Scientist: The target is a prophage protein: MSPEEEKVLHQRLIQLGDMMGDGLHYERDGQWITREYKATLRALGLLKAPKRKHNPTKTLAVDERMAQRVKDVACTQCAGKLKQVRSGSLKAQCTRCKTKFTLLKTIK

The starting minibinder is: SEEFEEDEEEIAAGAIPAAEMTPAQRENNDFLAETIRERLKTAGPSKAKFYANIAKNYLKKYPNEKVREAYLEAKAIVYS

Colleague: All structures and binding effects here are computed predictions, not experimental findings.

Scientist: Binder Ala24, in helix 2, rests against target Pro3. Is A24R predicted to make the binder stickier?

Colleague: No, it is predicted to be about equally sticky. Arg24 keeps that contact and adds a salt bridge to target Glu6, apparently too little alone. The parent sequence stays.

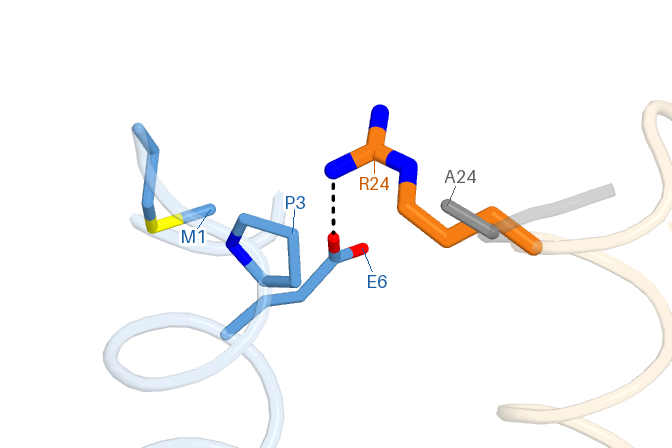
A24R near target Met1, Pro3 and Glu6, with the old side chain gray, the new orange and target residues blue. Throughout, dashed lines are the polar contacts of just the one model drawn; only those that persist from model to model count as bonds in the text.

Scientist: Binder Lys61, in helix 3, touches target Leu46 and hydrogen-bonds to the Gly45 backbone. Tell me whether the K61N mutant gains or loses predicted affinity.

Colleague: It gains predicted affinity and becomes the parent sequence. The shorter Asn61 still touches target Leu46 and bonds to that residue's backbone instead, which may suit this pose better.

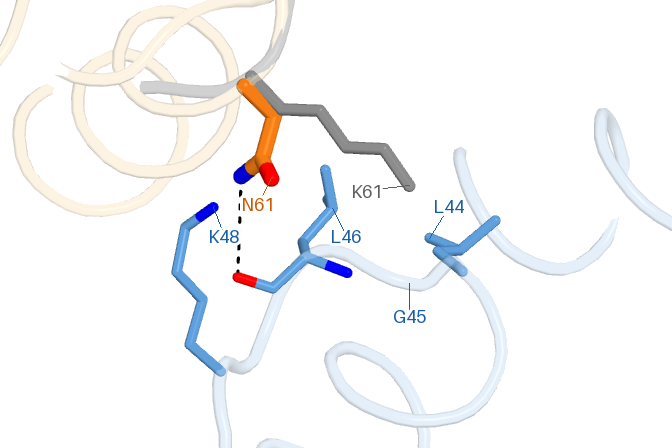
K61N beside target Leu44, Gly45, Leu46 and Lys48.

Scientist: Rate A24R, L32V, N57H and the reversal N61K together. Binder Ala24 now lacks a stable partner, while Leu32, Asn57 and Asn61 meet target Ile14, Leu41 and Leu46, respectively.

Colleague: Highly beneficial, the predictions say, so this becomes the parent sequence. The binder repositions, and Arg24 pairs with target Glu6 and bonds to the Met1 and Ser2 backbones. Val32 touches target His10 and Ile14, His57 meets target Leu41, and Lys61 regains its original bond. Perhaps the smaller valine lets arginine settle better, but no single mutation can take the credit.

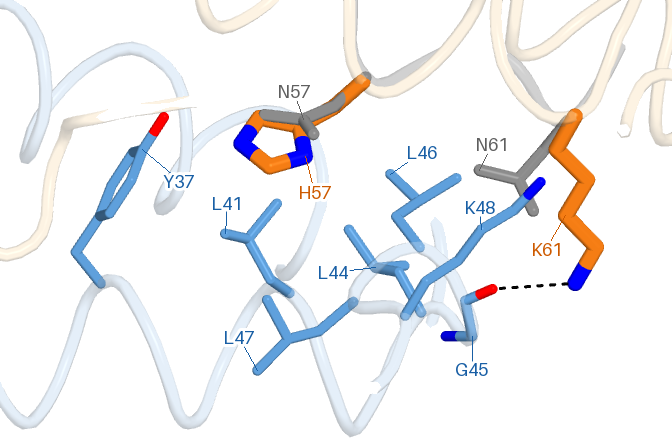
N61K and N57H near target Tyr37, Leu41, Gly45 and Leu46.

Scientist: Binder Asp7 sits in a loop without lasting target contact. After D7E, is modelled binding more or less avid?

Colleague: Apparently neither; modelled binding is unchanged. The longer glutamate finds no regular partner either.

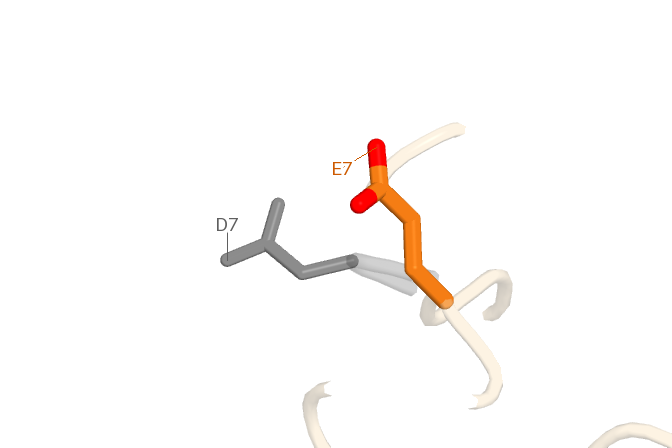
D7E, with no target residue close enough to draw.

Scientist: Binder loop residue Glu3 pairs with target Lys38, while Lys60 in helix 3 has no firm contact. Would E3D with K60N raise or lower predicted binding?

Colleague: Neither is expected. In a shifted pose, Asp3 pairs with target Lys51 and Asn60 touches target Lys48. Trading one salt bridge for another plausibly gains little.

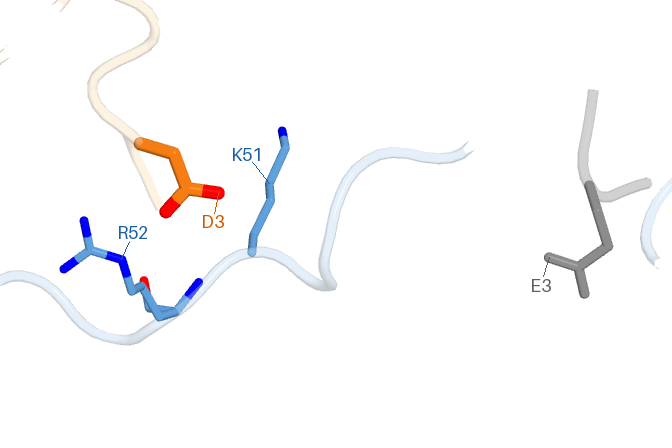
E3D near target Lys51 and Arg52.

Scientist: Is E3Q, removing the charge that pairs with target Lys38, expected to make the binder stickier?

Colleague: No, about equally sticky, as modelled. The binder moves and Gln3 only grazes target Ile107, suggesting that salt bridge is dispensable.

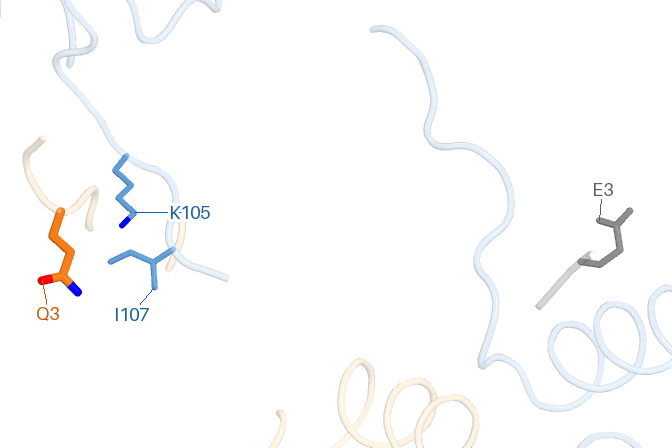
E3Q near target Lys105 and Ile107.

Scientist: Tell me whether the mutant with S1K, E9L, R24Q and T35I gains or loses computed affinity. Binder Ser1 has no settled contact, Glu9 in helix 1 pairs with target Lys51, Arg24 grips the target's N-terminus and Glu6, and Thr35 in helix 2 touches target Ile14.

Colleague: Predicted affinity falls sharply, and no reliable bound arrangement emerges. Losing arginine's network could contribute, but the four effects can't be separated.

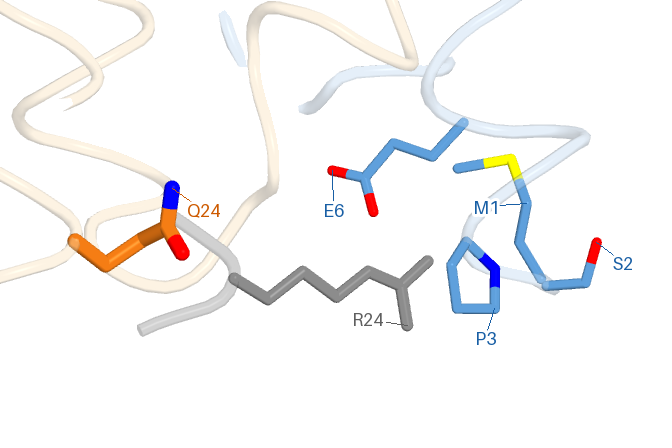
R24Q overlaid on the parent sequence's pose, near target Met1, Ser2, Pro3 and Glu6.

Scientist: Binder Arg39, in helix 2, just brushes target Ile14, Gln15 and Asp18. Rate R39K.

Colleague: Neutral, by prediction. Lys39 contacts target Ile14 and forms a salt bridge with Asp18, whose benefit may be offset by the cost of shedding water.

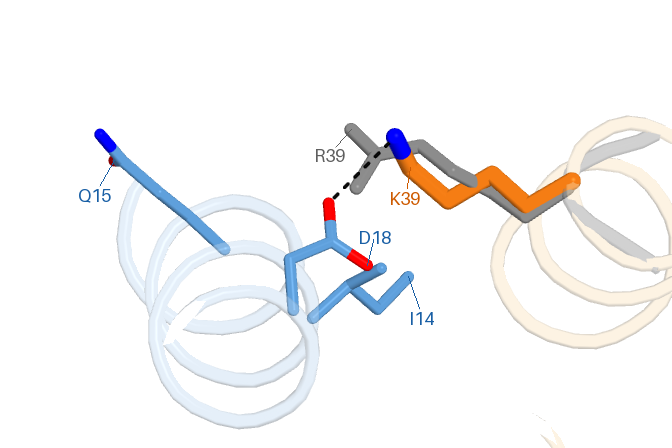
R39K beside target Ile14, Gln15 and Asp18.

Scientist: Binder Lys61 holds the target's Gly45 backbone and leans on Leu46. After K61T, is predicted binding more or less avid?

Colleague: Neither, in the predictions. Thr61 keeps the leucine contact without the hydrogen bond, and the pose adjusts, with binder Arg39 reaching target Asp18. The backbone bond seems replaceable.

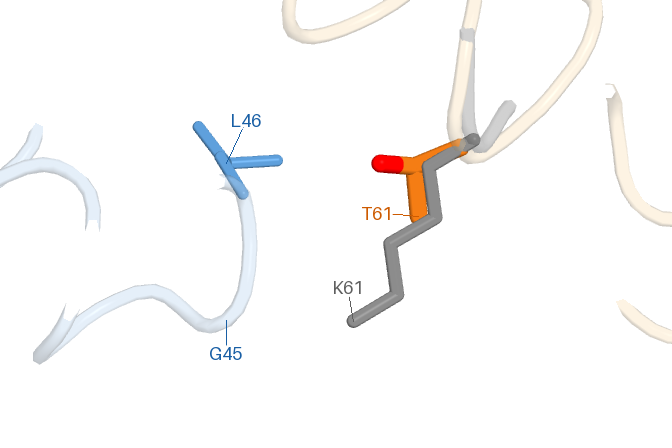
K61T beside target Gly45 and Leu46.

Scientist: Binder His57 lies against target Leu41, and binder Lys60 remains unpartnered. Would H57N with K60N raise or lower modelled binding?

Colleague: Computed binding stays level. Asn57 retains the contact, Asn60 finds nothing lasting, and a shift again pairs binder Arg39 with target Asp18. Histidine is probably not essential to the earlier gain.

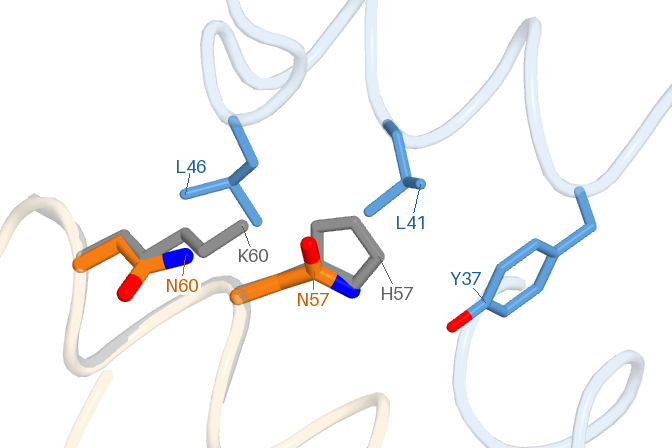
H57N and K60N with target Tyr37, Leu41 and Leu46.

Scientist: Binder Glu9 forms a salt bridge with target Lys51. Is reversing its charge with E9R expected to make the binder stickier?

Colleague: No, predicted stickiness is similar. Arg9 has no consistent partner, so that bridge appears to contribute little.

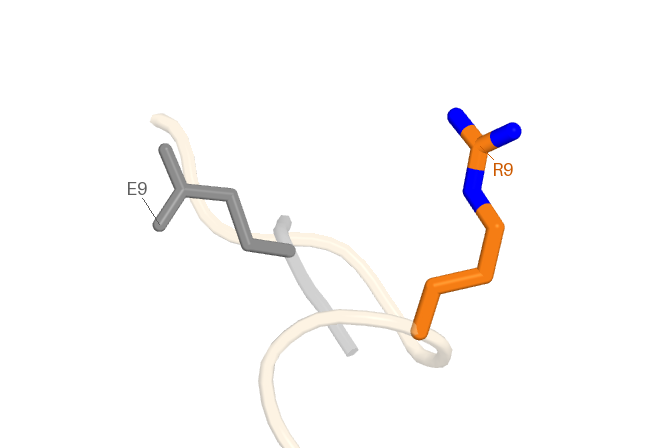
E9R, with no target residue near enough to show.

Scientist: In the binder's helix 3, Lys47 pairs with target Asp18 and Asp22, while Tyr58 hydrogen-bonds to target His10 and nestles against Leu13 and Leu46. Tell me whether K47M with Y58F gains or loses modelled affinity.

Colleague: It loses a great deal of predicted affinity, and its placement becomes uncertain. Methionine lacks the charge and phenylalanine the hydroxyl behind those polar contacts; either loss, or both, could be responsible.

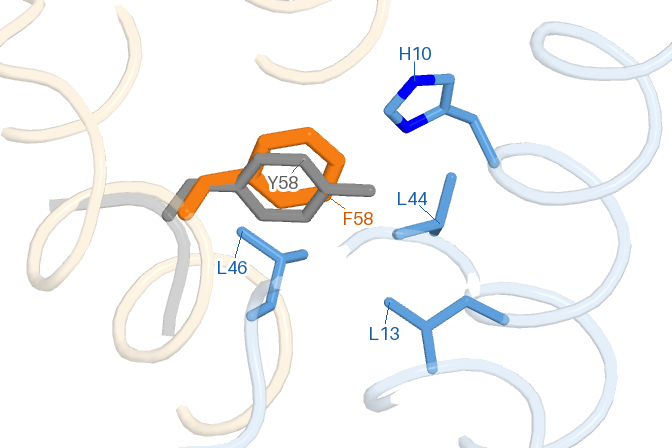
Y58F overlaid on the parent sequence's pose, near target His10, Leu13, Leu44 and Leu46.

Scientist: Binder Asn28, in helix 2, hydrogen-bonds to target Glu6 and His10. Rate N28L.

Colleague: Very harmful, according to the predictions. Leu28 touches target Glu6, Lys7 and His10, but its side chain cannot hydrogen-bond. The binder shifts, Arg24 releases the target's Met1 and Ser2 backbones, and Val32 leaves target Ile14. The amide probably helps position this whole helix.

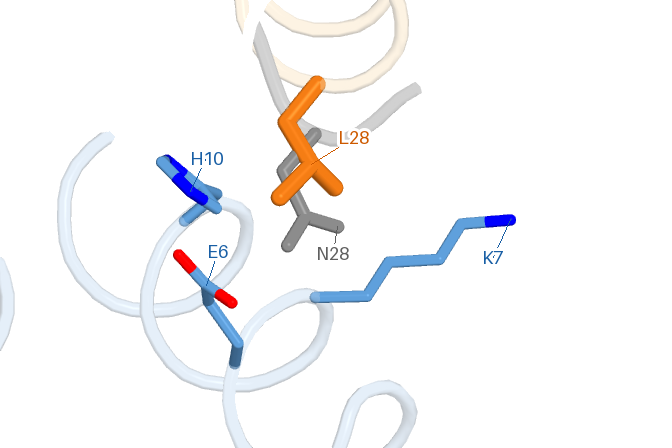
N28L among target Glu6, Lys7 and His10.

Scientist: Binder Arg39 skims the target around Asp18, while binder Lys47 bridges target Asp18 and Asp22. After R39M with K47L, is computed binding more or less avid?

Colleague: It is predicted to be far less avid, with no trustworthy pose. Both mutants lacking Lys47 fare badly, which suggests its charge matters, though neither isolates it.

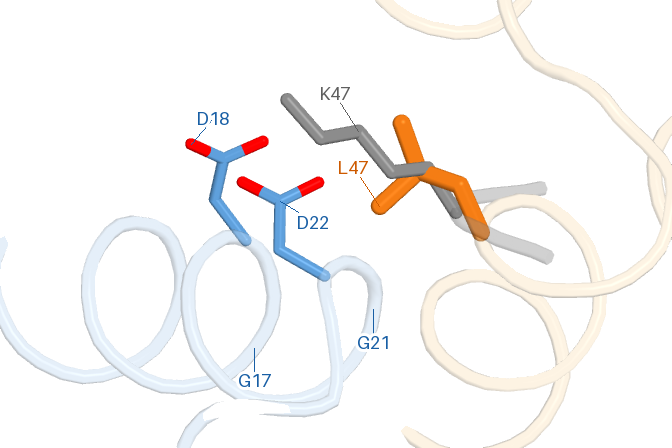
K47L near target Gly17, Asp18, Gly21 and Asp22.

Scientist: Would E3N, R24M, R39W and S46T together raise or lower predicted binding? Binder Glu3 pairs with target Lys38, Arg24 holds the target's N-terminus and Glu6, Arg39 brushes the helix around target Asp18, and Ser46 in helix 3 bonds to target Gly21's backbone.

Colleague: Lower it, the predictions indicate. Asn3 loses its partner, Met24 keeps only target Pro3, and Thr46 touches target Gly21 without bonding. Trp39 lies across target Ile14, Gln15 and Asp18, but that packing apparently can't repay the lost polar contacts.

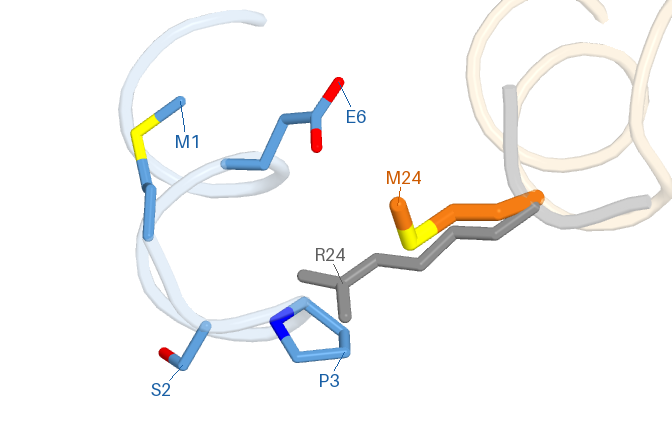
R24M near target Met1, Ser2, Pro3 and Glu6.

Scientist: Binder Arg39 still grazes target Ile14, Gln15 and Asp18, and binder loop residue Pro63 has no regular contact. Is R39L with P63Y expected to make the binder stickier?

Colleague: Yes, it is predicted to be stickier, and both mutations are kept. Leu39 scarcely reaches target Ile14 and Tyr63 has no stable partner, so their own contacts don't explain it. The pose shifts, pairing binder Asp7 and Glu10 with target Lys91 and Arg86, respectively, which may help.

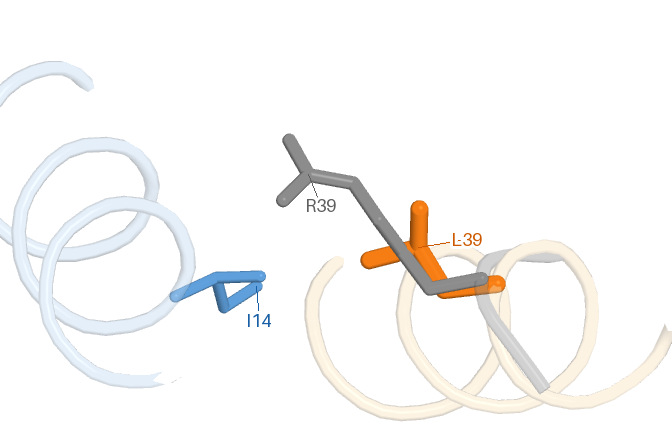
R39L beside target Ile14.

Scientist: Which design ranks highest overall?

Colleague: The one carrying A24R, L32V, R39L, N57H and P63Y, predicted to bind far better than the start: SEEFEEDEEEIAAGAIPAAEMTPRQRENNDFVAETIRELLKTAGPSKAKFYANIAKHYLKKYYNEKVREAYLEAKAIVYS

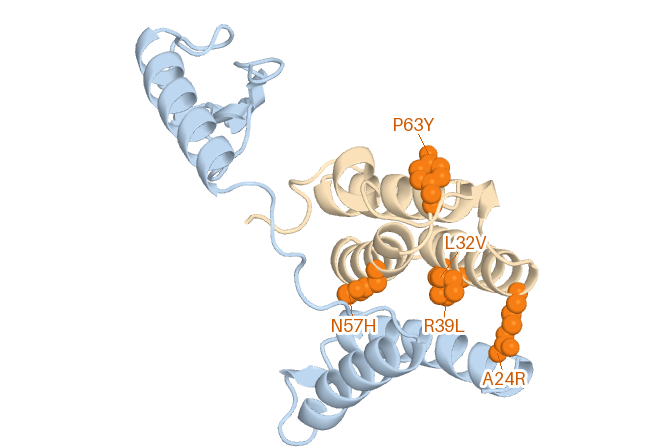
The final complex, with the target pale blue, the binder pale orange and side chains differing from the start as orange spheres.

Scientist: What does this target want from a binder?

Colleague: The predictions favor nonpolar packing flanked by well-placed polar groups on helices 2 and 3. Binder Phe31, Val32 and Thr35 cover the area around target His10 and Ile14, while binder Phe50 and Ile54 reach target Met20, Leu13 and Tyr37, though none is varied alone.

The clearest preference is a hydrogen-bonding asparagine at binder position 28, facing target Glu6 and His10. Combined mutations also point to arginine at 24 for the target's N-terminus, a positive charge at 47 for target Asp18 and Asp22, and possibly tyrosine's hydroxyl at 58 for target His10. Binder Ser46 and Tyr51 add hydrogen bonds to target Gly21 and Asp18.

Binder positions 3, 7, 9, 39, 57, 60 and 61 tolerate some change, and an extra salt bridge alone need not improve predicted binding. What the predictions discourage is trading the polar anchors for greasy side chains, above all at 28 and probably at 47.